Target, a DUF952 domain-containing protein from Streptomyces: MPEPTPTPDPSLTPTPDPTTPILHLTERVLWDEARARGVYEMSTRGRTLQEEGFVHCSTAAQLPATAATFYADLDDLVVLVIDPALLGVPVRYEAARPGGEEFPHVYGPIPVAAVVEARAWPQA

Starting nanobody, numbered sequentially along the chain: EVQLVESGGGLVQPGRSLTLSCAASGFNISWAEMGWYRQAPGKQRELVAAIAFVRTKYADSVKGRFTISRDNAKNSIYLQMNSLRPEDTALYYCAAKFVGEEPLYWGQGTQVTVSS

Predicted complex (target, then binder):
Amino acid sequence: MPEPTPTPDPSLTPTPDPTTPILHLTERVLWDEARARGVYEMSTRGRTLQEEGFVHCSTAAQLPATAATFYADLDDLVVLVIDPALLGVPVRYEAARPGGEEFPHVYGPIPVAAVVEARAWPQA
Amino acid sequence: EVQLVESGGGLVQPGRSLTLSCAASGFNISWAEMGWYRQAPGKQRELVAAIAFVRTKYADSVKGRFTISRDNAKNSIYLQMNSLRPEDTALYYCAAKFVGEEPLYWGQGTQVTVSS
């Protein structure tokens, strides 16, 4: 097993570089529907962007814990690799609680063109 | 500070219904996994129900009788308990789990007693 990455101290962690790819875990059927429309407008586990106000996303380091917490009961998942420079809407790094770990939130629809890769989760 | 405050427990007769509430503060429940646990005297604490976004999970012993729900605007979760049985008697706890953190955060509990 690889040595675990040290957990950052949330009080001292700087905002990640906005050019760093951000990831979104979703169901394949939702991605297929978004590809047909040209835009992804869901958030997490059946909540829409409109209902949630943003799309919940992760960094690469955060994705396994997100999958375990929110998607442990589902198969056929897809990771969308998003280039934040292509989004055209704000990305904000926000925590569920003060001093908690910050996750990227995309405040608007994600154009399919901003998704530079879609791959199976977990990767084979 | 993460705080969870349960309410709505009480003494009820078998077959009746009760709704528990958990008001959360210090975090947004929509970004956490929230749950209800219970502990009867002399038993280990067990998961009753959990909710993360639209995903719900129930203990086999309560499926079809109990329903977890949440209200993001009130930052609260609820447990609707129908068809209560004496074996549902326990101290009921609200819990929160944040992504990447091992420990659960707990409320103080609310007592439910199902008895004639």

All structures and binding effects here are computed and would need experiments to confirm them.

## Round 1

Is the binder variant Gly26Asp + Trp31Thr a gain, a loss or neutral for binding?

Result: A predicted loss. In CDR1, Gly26 grazed target Arg97 and Pro98, while Trp31 lay against target Phe54, His56, Glu94, Ala95, Ala96 and His105. The variant cannot be placed reliably, and neither swap can be blamed alone.

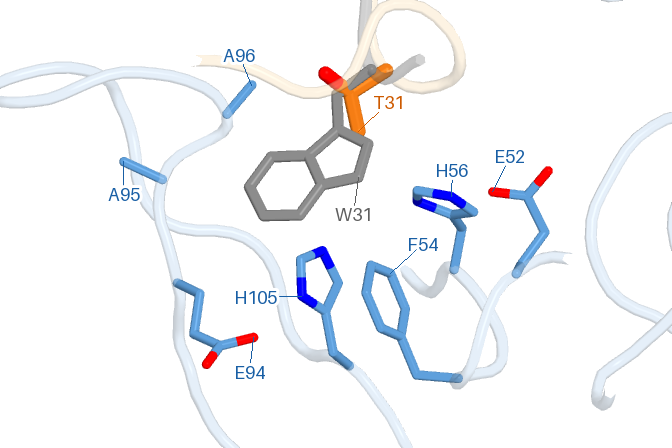
Trp31Thr, with the old side chain gray, the new one orange, and target residues including Phe54, His56 and His105 blue. Throughout, dashed lines are the polar contacts of just the one model drawn; the text counts only contacts that most of the models share.

## Round 2

How should Val54Glu rank against the starting design?

Result: Above it in predicted binding, so the swap is kept. Both side chains rest on target Arg45 from CDR2. The contacts show no clear cause, but a negative charge plausibly suits the neighborhood of target Arg45 and Arg47.

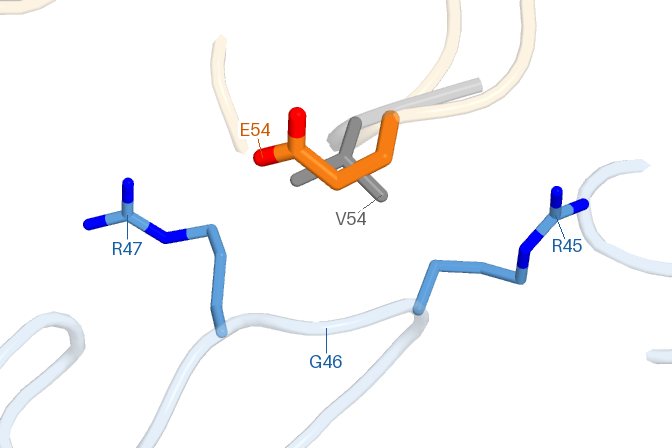
Val54Glu beside target Arg45, Gly46 and Arg47.

## Round 3

Is Phe27Arg + Tyr105Ile bad news for binding?

Result: Yes, predicted binding suffers badly. Phe27 in CDR1 packed against target Arg97, and Tyr105 in CDR3 hydrogen-bonded to it. With both replaced, no dependable binding arrangement emerges, and their separate effects are unclear.

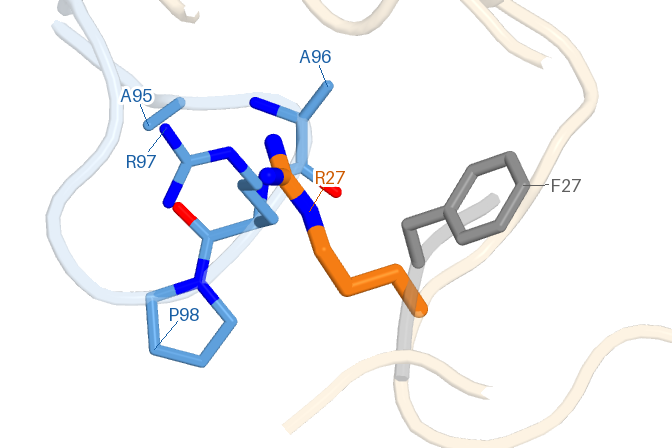
Phe27Arg, overlaid on the earlier pose, near target Arg97 and Pro98.

## Round 4

What is your verdict on Ser30Val: a help, a hindrance or neither?

Result: Neither, by prediction, so serine stays. This CDR1 position trades a faint touch on target Glu52 for faint touches on Arg47 and Phe70. Elsewhere, packing is gained on target Arg97 and lost on Glu94 and His56, perhaps balancing out.

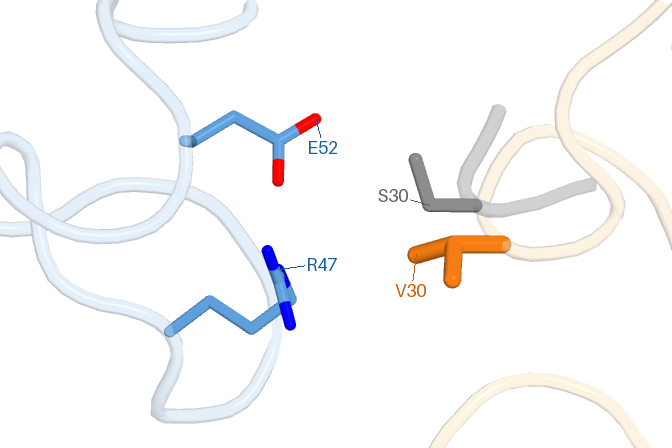
Ser30Val near target Arg47 and Glu52.

## Round 5

Would you label Tyr105Trp a gain, a loss or neutral?

Result: Neutral for modelled binding, and tyrosine stays. Its hydrogen bond to target Arg97 gives way to tryptophan packing on the same residue. Aromatic rings pair well with arginine, which may make this an even trade.

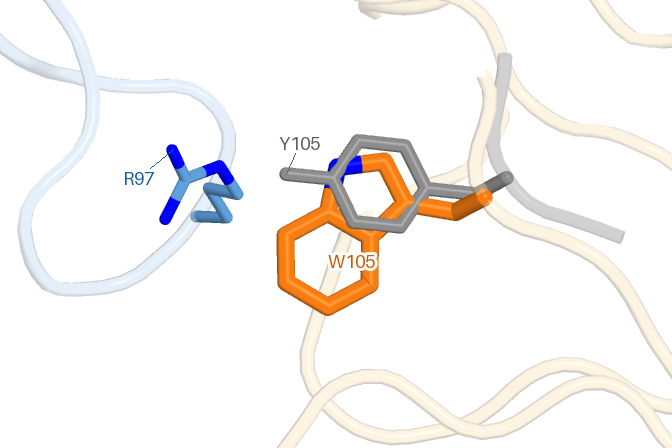
Tyr105Trp beside target Arg97.

## Round 6

Where should Glu54Tyr rank against the best design so far?

Result: Far below it in predicted binding. Glutamate lay against target Arg45, whereas the tyrosine variant has no trustworthy placement. Uncharged valine was tolerated here, so the ring's bulk may matter beyond the lost charge.

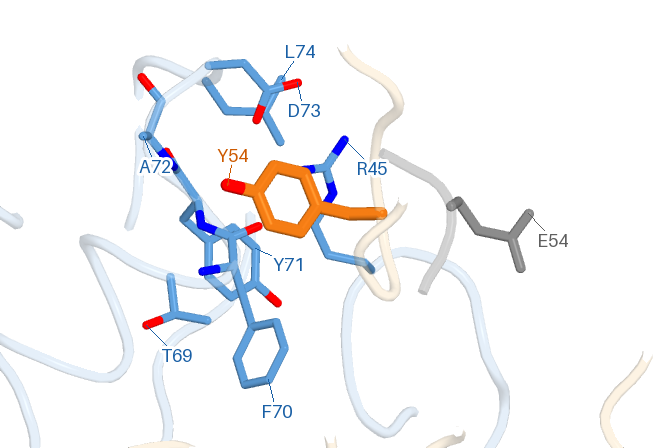
Glu54Tyr, overlaid on the earlier pose, near target Arg45, Phe70 and Asp73.

## Round 7

Is Phe27Arg by itself bad news for binding?

Result: Yes, expected binding drops sharply. The ring that rested on target Arg97 is gone, and the complex becomes uncertain even with binder Tyr105 intact. Repulsion between the two arginines is a plausible cause.

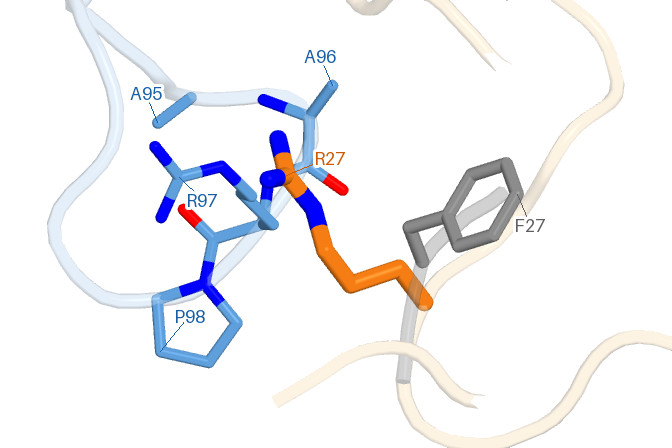
Phe27Arg, overlaid on the earlier pose, beside target Ala95 through Pro98.

## Round 8

Does Arg55Ile help binding, hinder it or do neither?

Result: Neither, as computed, and arginine stays. In CDR2, Arg55 formed a salt bridge with target Asp73 and a hydrogen bond to Thr69's backbone, but sat near the like-charged target Arg45. Isoleucine keeps only the packing on Arg45, while binder Glu54 shifts to a salt bridge with target Arg47. These changes may cancel.

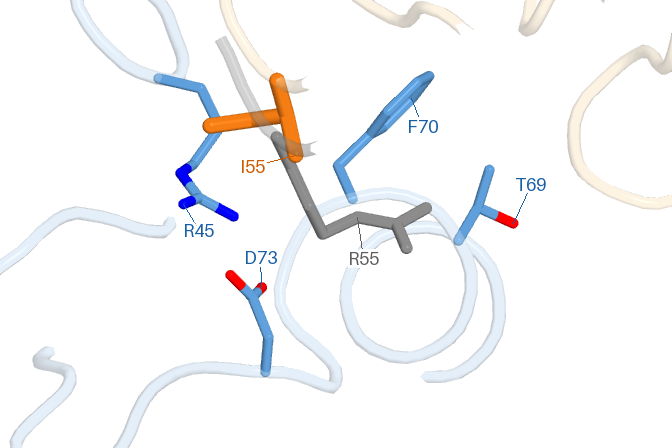
Arg55Ile among target Arg45, Thr69 and Asp73.

## Round 9

Gain, loss or neutral: which describes Asn28Thr + Phe53Asn?

Result: A large predicted gain, and both swaps are kept. CDR1 position 28 only brushes target Ala96, before and after. In CDR2, Phe53 packed against target Thr44, Arg45, Arg47, His56 and Phe70; asparagine retains Phe70 and hydrogen-bonds to Arg45's backbone.

Binder Ser30 also gains a hydrogen bond to target Glu52, and binder Ala52 and Glu54 settle against target Thr69 and Gly46, though binder Phe27 leaves target Arg97. A smaller polar residue may seat CDR2 better, but neither swap is tested alone.

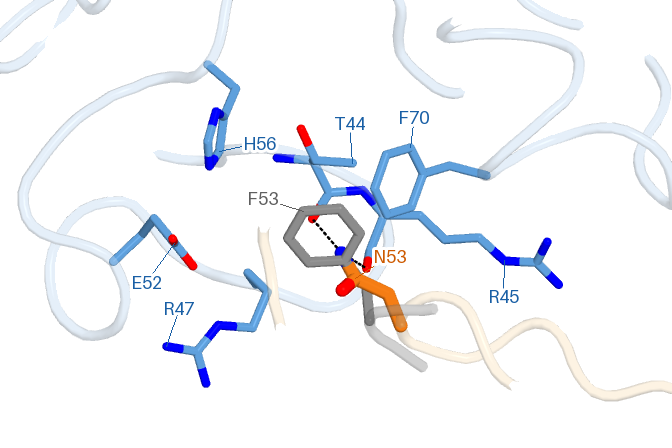
Phe53Asn among target Arg45, Arg47, His56 and Phe70.

## Round 10

How does Phe98Trp rank against the best design so far?

Result: Below it in modelled binding. Either ring in CDR3 lies on target Ala96 and Arg97, so the contacts do not explain the drop.

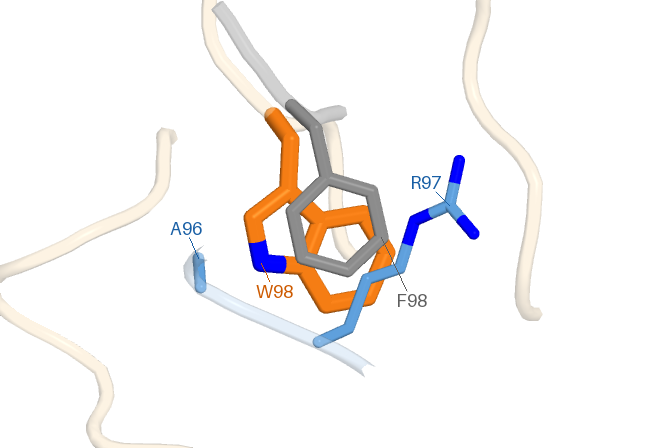
Phe98Trp against target Ala96 and Arg97.

## Round 11

Does Ser30Lys spell trouble for binding?

Result: Yes, predicted binding suffers. The hydrogen bond to target Glu52 becomes a salt bridge, but lysine also approaches the positive target Arg47. Binder Val2 and Tyr105 lose packing on target Arg97, while CDR1 gains contacts there and at Ala96. Repulsion or this rearrangement may outweigh the salt bridge.

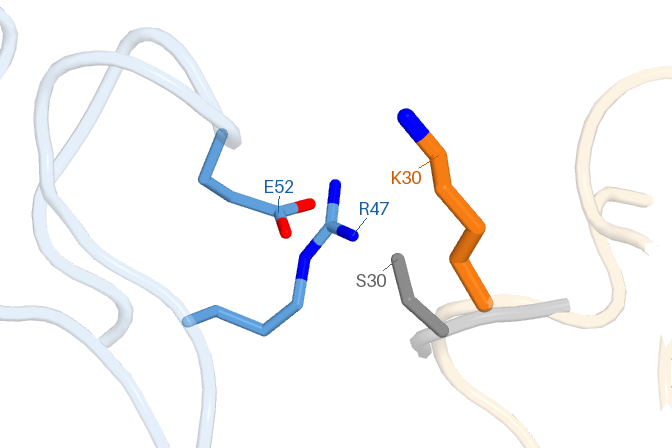
Ser30Lys near target Arg47 and Glu52.

## Round 12

Is Trp31Gln a help, a hindrance or neither?

Result: A predicted help, and it is carried forward. Tryptophan hydrogen-bonded to target Glu52 and packed against Phe54, His56, Ala95, Ala96 and His105; glutamine keeps only Ala96. Lost contacts do not explain a gain, though a slimmer side chain might let neighboring loops fit better.

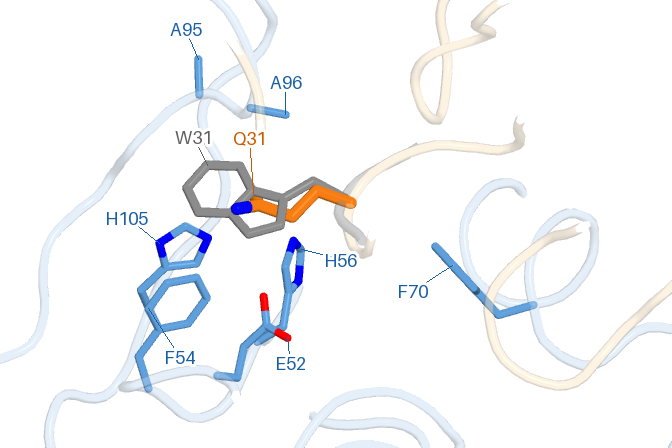
Trp31Gln with target Glu52, Phe54, His56, Ala96 and His105.

## Round 13

Should Ser30Phe + Val99Leu be labelled a gain, a loss or neutral?

Result: A large predicted loss. Phe30 leans on target Arg47 and Glu52 but gives up serine's hydrogen bond. In CDR3, Leu99 meets the same target residues as valine: Ala65, Thr66, Thr69, Phe70 and Phe103. The missing bond or extra bulk at either site could be responsible.

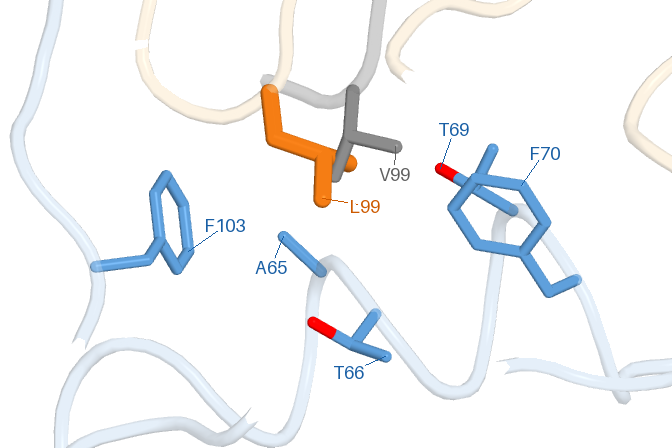
Val99Leu against target Ala65, Thr66, Thr69, Phe70 and Phe103.

## Round 14

Where does Asn53Asp stand against the best design so far?

Result: Far below it in computed binding. Aspartate keeps target Phe70, adds packing on Thr44 and forms a salt bridge with Arg47, but loses the bond to Arg45's backbone. Asparagine's amide can donate a hydrogen bond and aspartate's carboxylate cannot, which may be decisive. Binder Arg70 also ends up near the like-charged target Arg47.

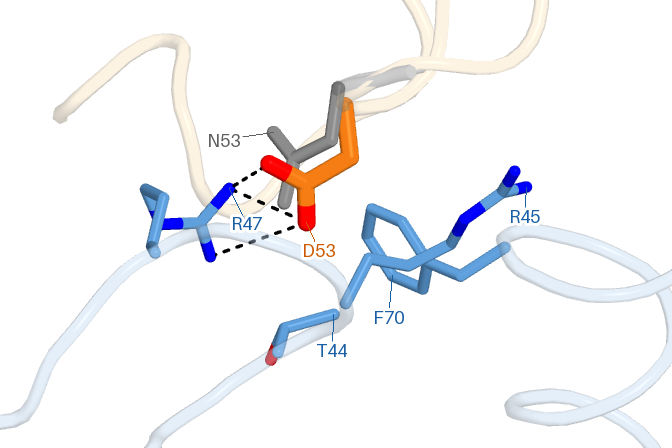
Asn53Asp among target Thr44, Arg45, Arg47 and Phe70.

## Round 15

Is Gly100His bad news for binding?

Result: No, the prediction is neutral, and glycine stays. Glycine in CDR3 scarcely reached target Ala65 and Glu101. Histidine packs against both and Gln62, and hydrogen-bonds to target Glu101 and Ala61's backbone. The cost of stripping water from polar groups may offset these contacts.

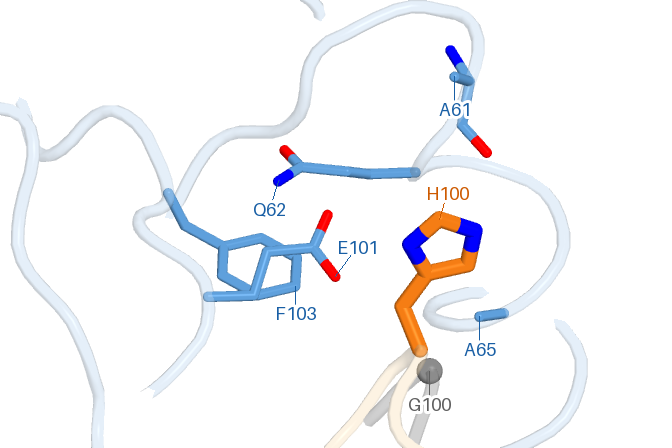
Gly100His near target Ala61, Gln62, Ala65 and Glu101.

## Round 16

What is your verdict on binder Glu101Trp: help, hindrance or neither?

Result: A predicted hindrance. This CDR3 glutamate formed a salt bridge with target Arg97, whereas tryptophan merely grazes the target's own Glu101. Binder Glu102 takes over the bridge, apparently without fully compensating, and binder Val99 loses contact with target Thr66.

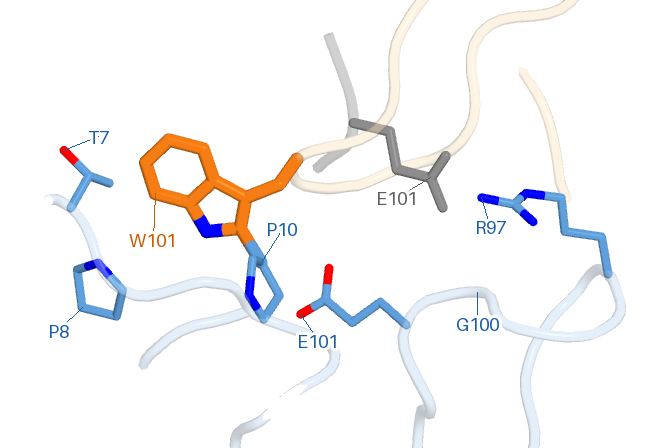
Binder Glu101Trp near target Arg97, Gly100 and Glu101.

## Round 17

Is Ala32Leu + Tyr105Trp a gain, a loss or neutral?

Result: A large predicted loss. Ala32 in CDR1 lightly touched target Phe70, and Tyr105 both packed against and hydrogen-bonded to target Arg97. The variant cannot be positioned with confidence. Tyr105Trp was neutral in round 5, suggesting crowding by leucine, although that comparison used an earlier design.

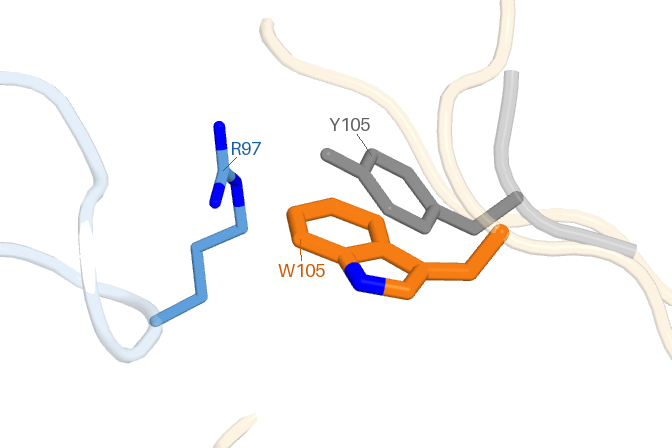
Tyr105Trp, overlaid on the earlier pose, beside target Arg97.

## What the predictions favor

The best design carries Asn28Thr + Trp31Gln + Phe53Asn + Val54Glu. Its interface is confidently modelled, and it is predicted to bind far better than the start.

Final sequence: EVQLVESGGGLVQPGRSLTLSCAASGFTISQAEMGWYRQAPGKQRELVAAIANERTKYADSVKGRFTISRDNAKNSIYLQMNSLRPEDTALYYCAAKFVGEEPLYWGQGTQVTVSS

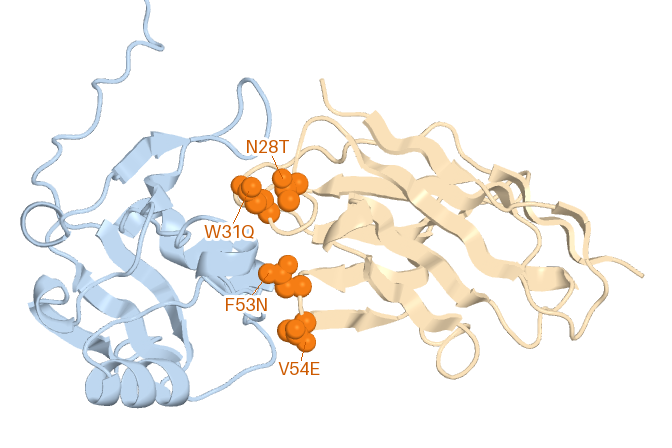
The final complex, with the target pale blue, the binder pale orange and side chains changed from the start as orange spheres.

Around target Arg45, Arg47 and Glu52, the predictions favor compact polar binder residues: a hydrogen-bond donor in Asn53 (introduced with Thr28), an acid in Glu54 and a small hydroxyl in Ser30. At binder position 31, glutamine is preferred to tryptophan.

Around target Arg97, they favor the binder's aromatic Phe98 and Tyr105 and acidic Glu101. The patch at target Thr69 and Phe70 takes the small hydrophobic binder residues Ala52 and Val99.

Binder changes to avoid are positive charge at 27 or 30, aspartate at 53, tyrosine at 54 and tryptophan at 98 or 101. Extra bulk at 32 and 99 is suspect, though tested only in paired swaps. Positions 55 and 100 each tolerate a substitution without benefit, and added contacts or salt bridges alone do not ensure better predicted binding.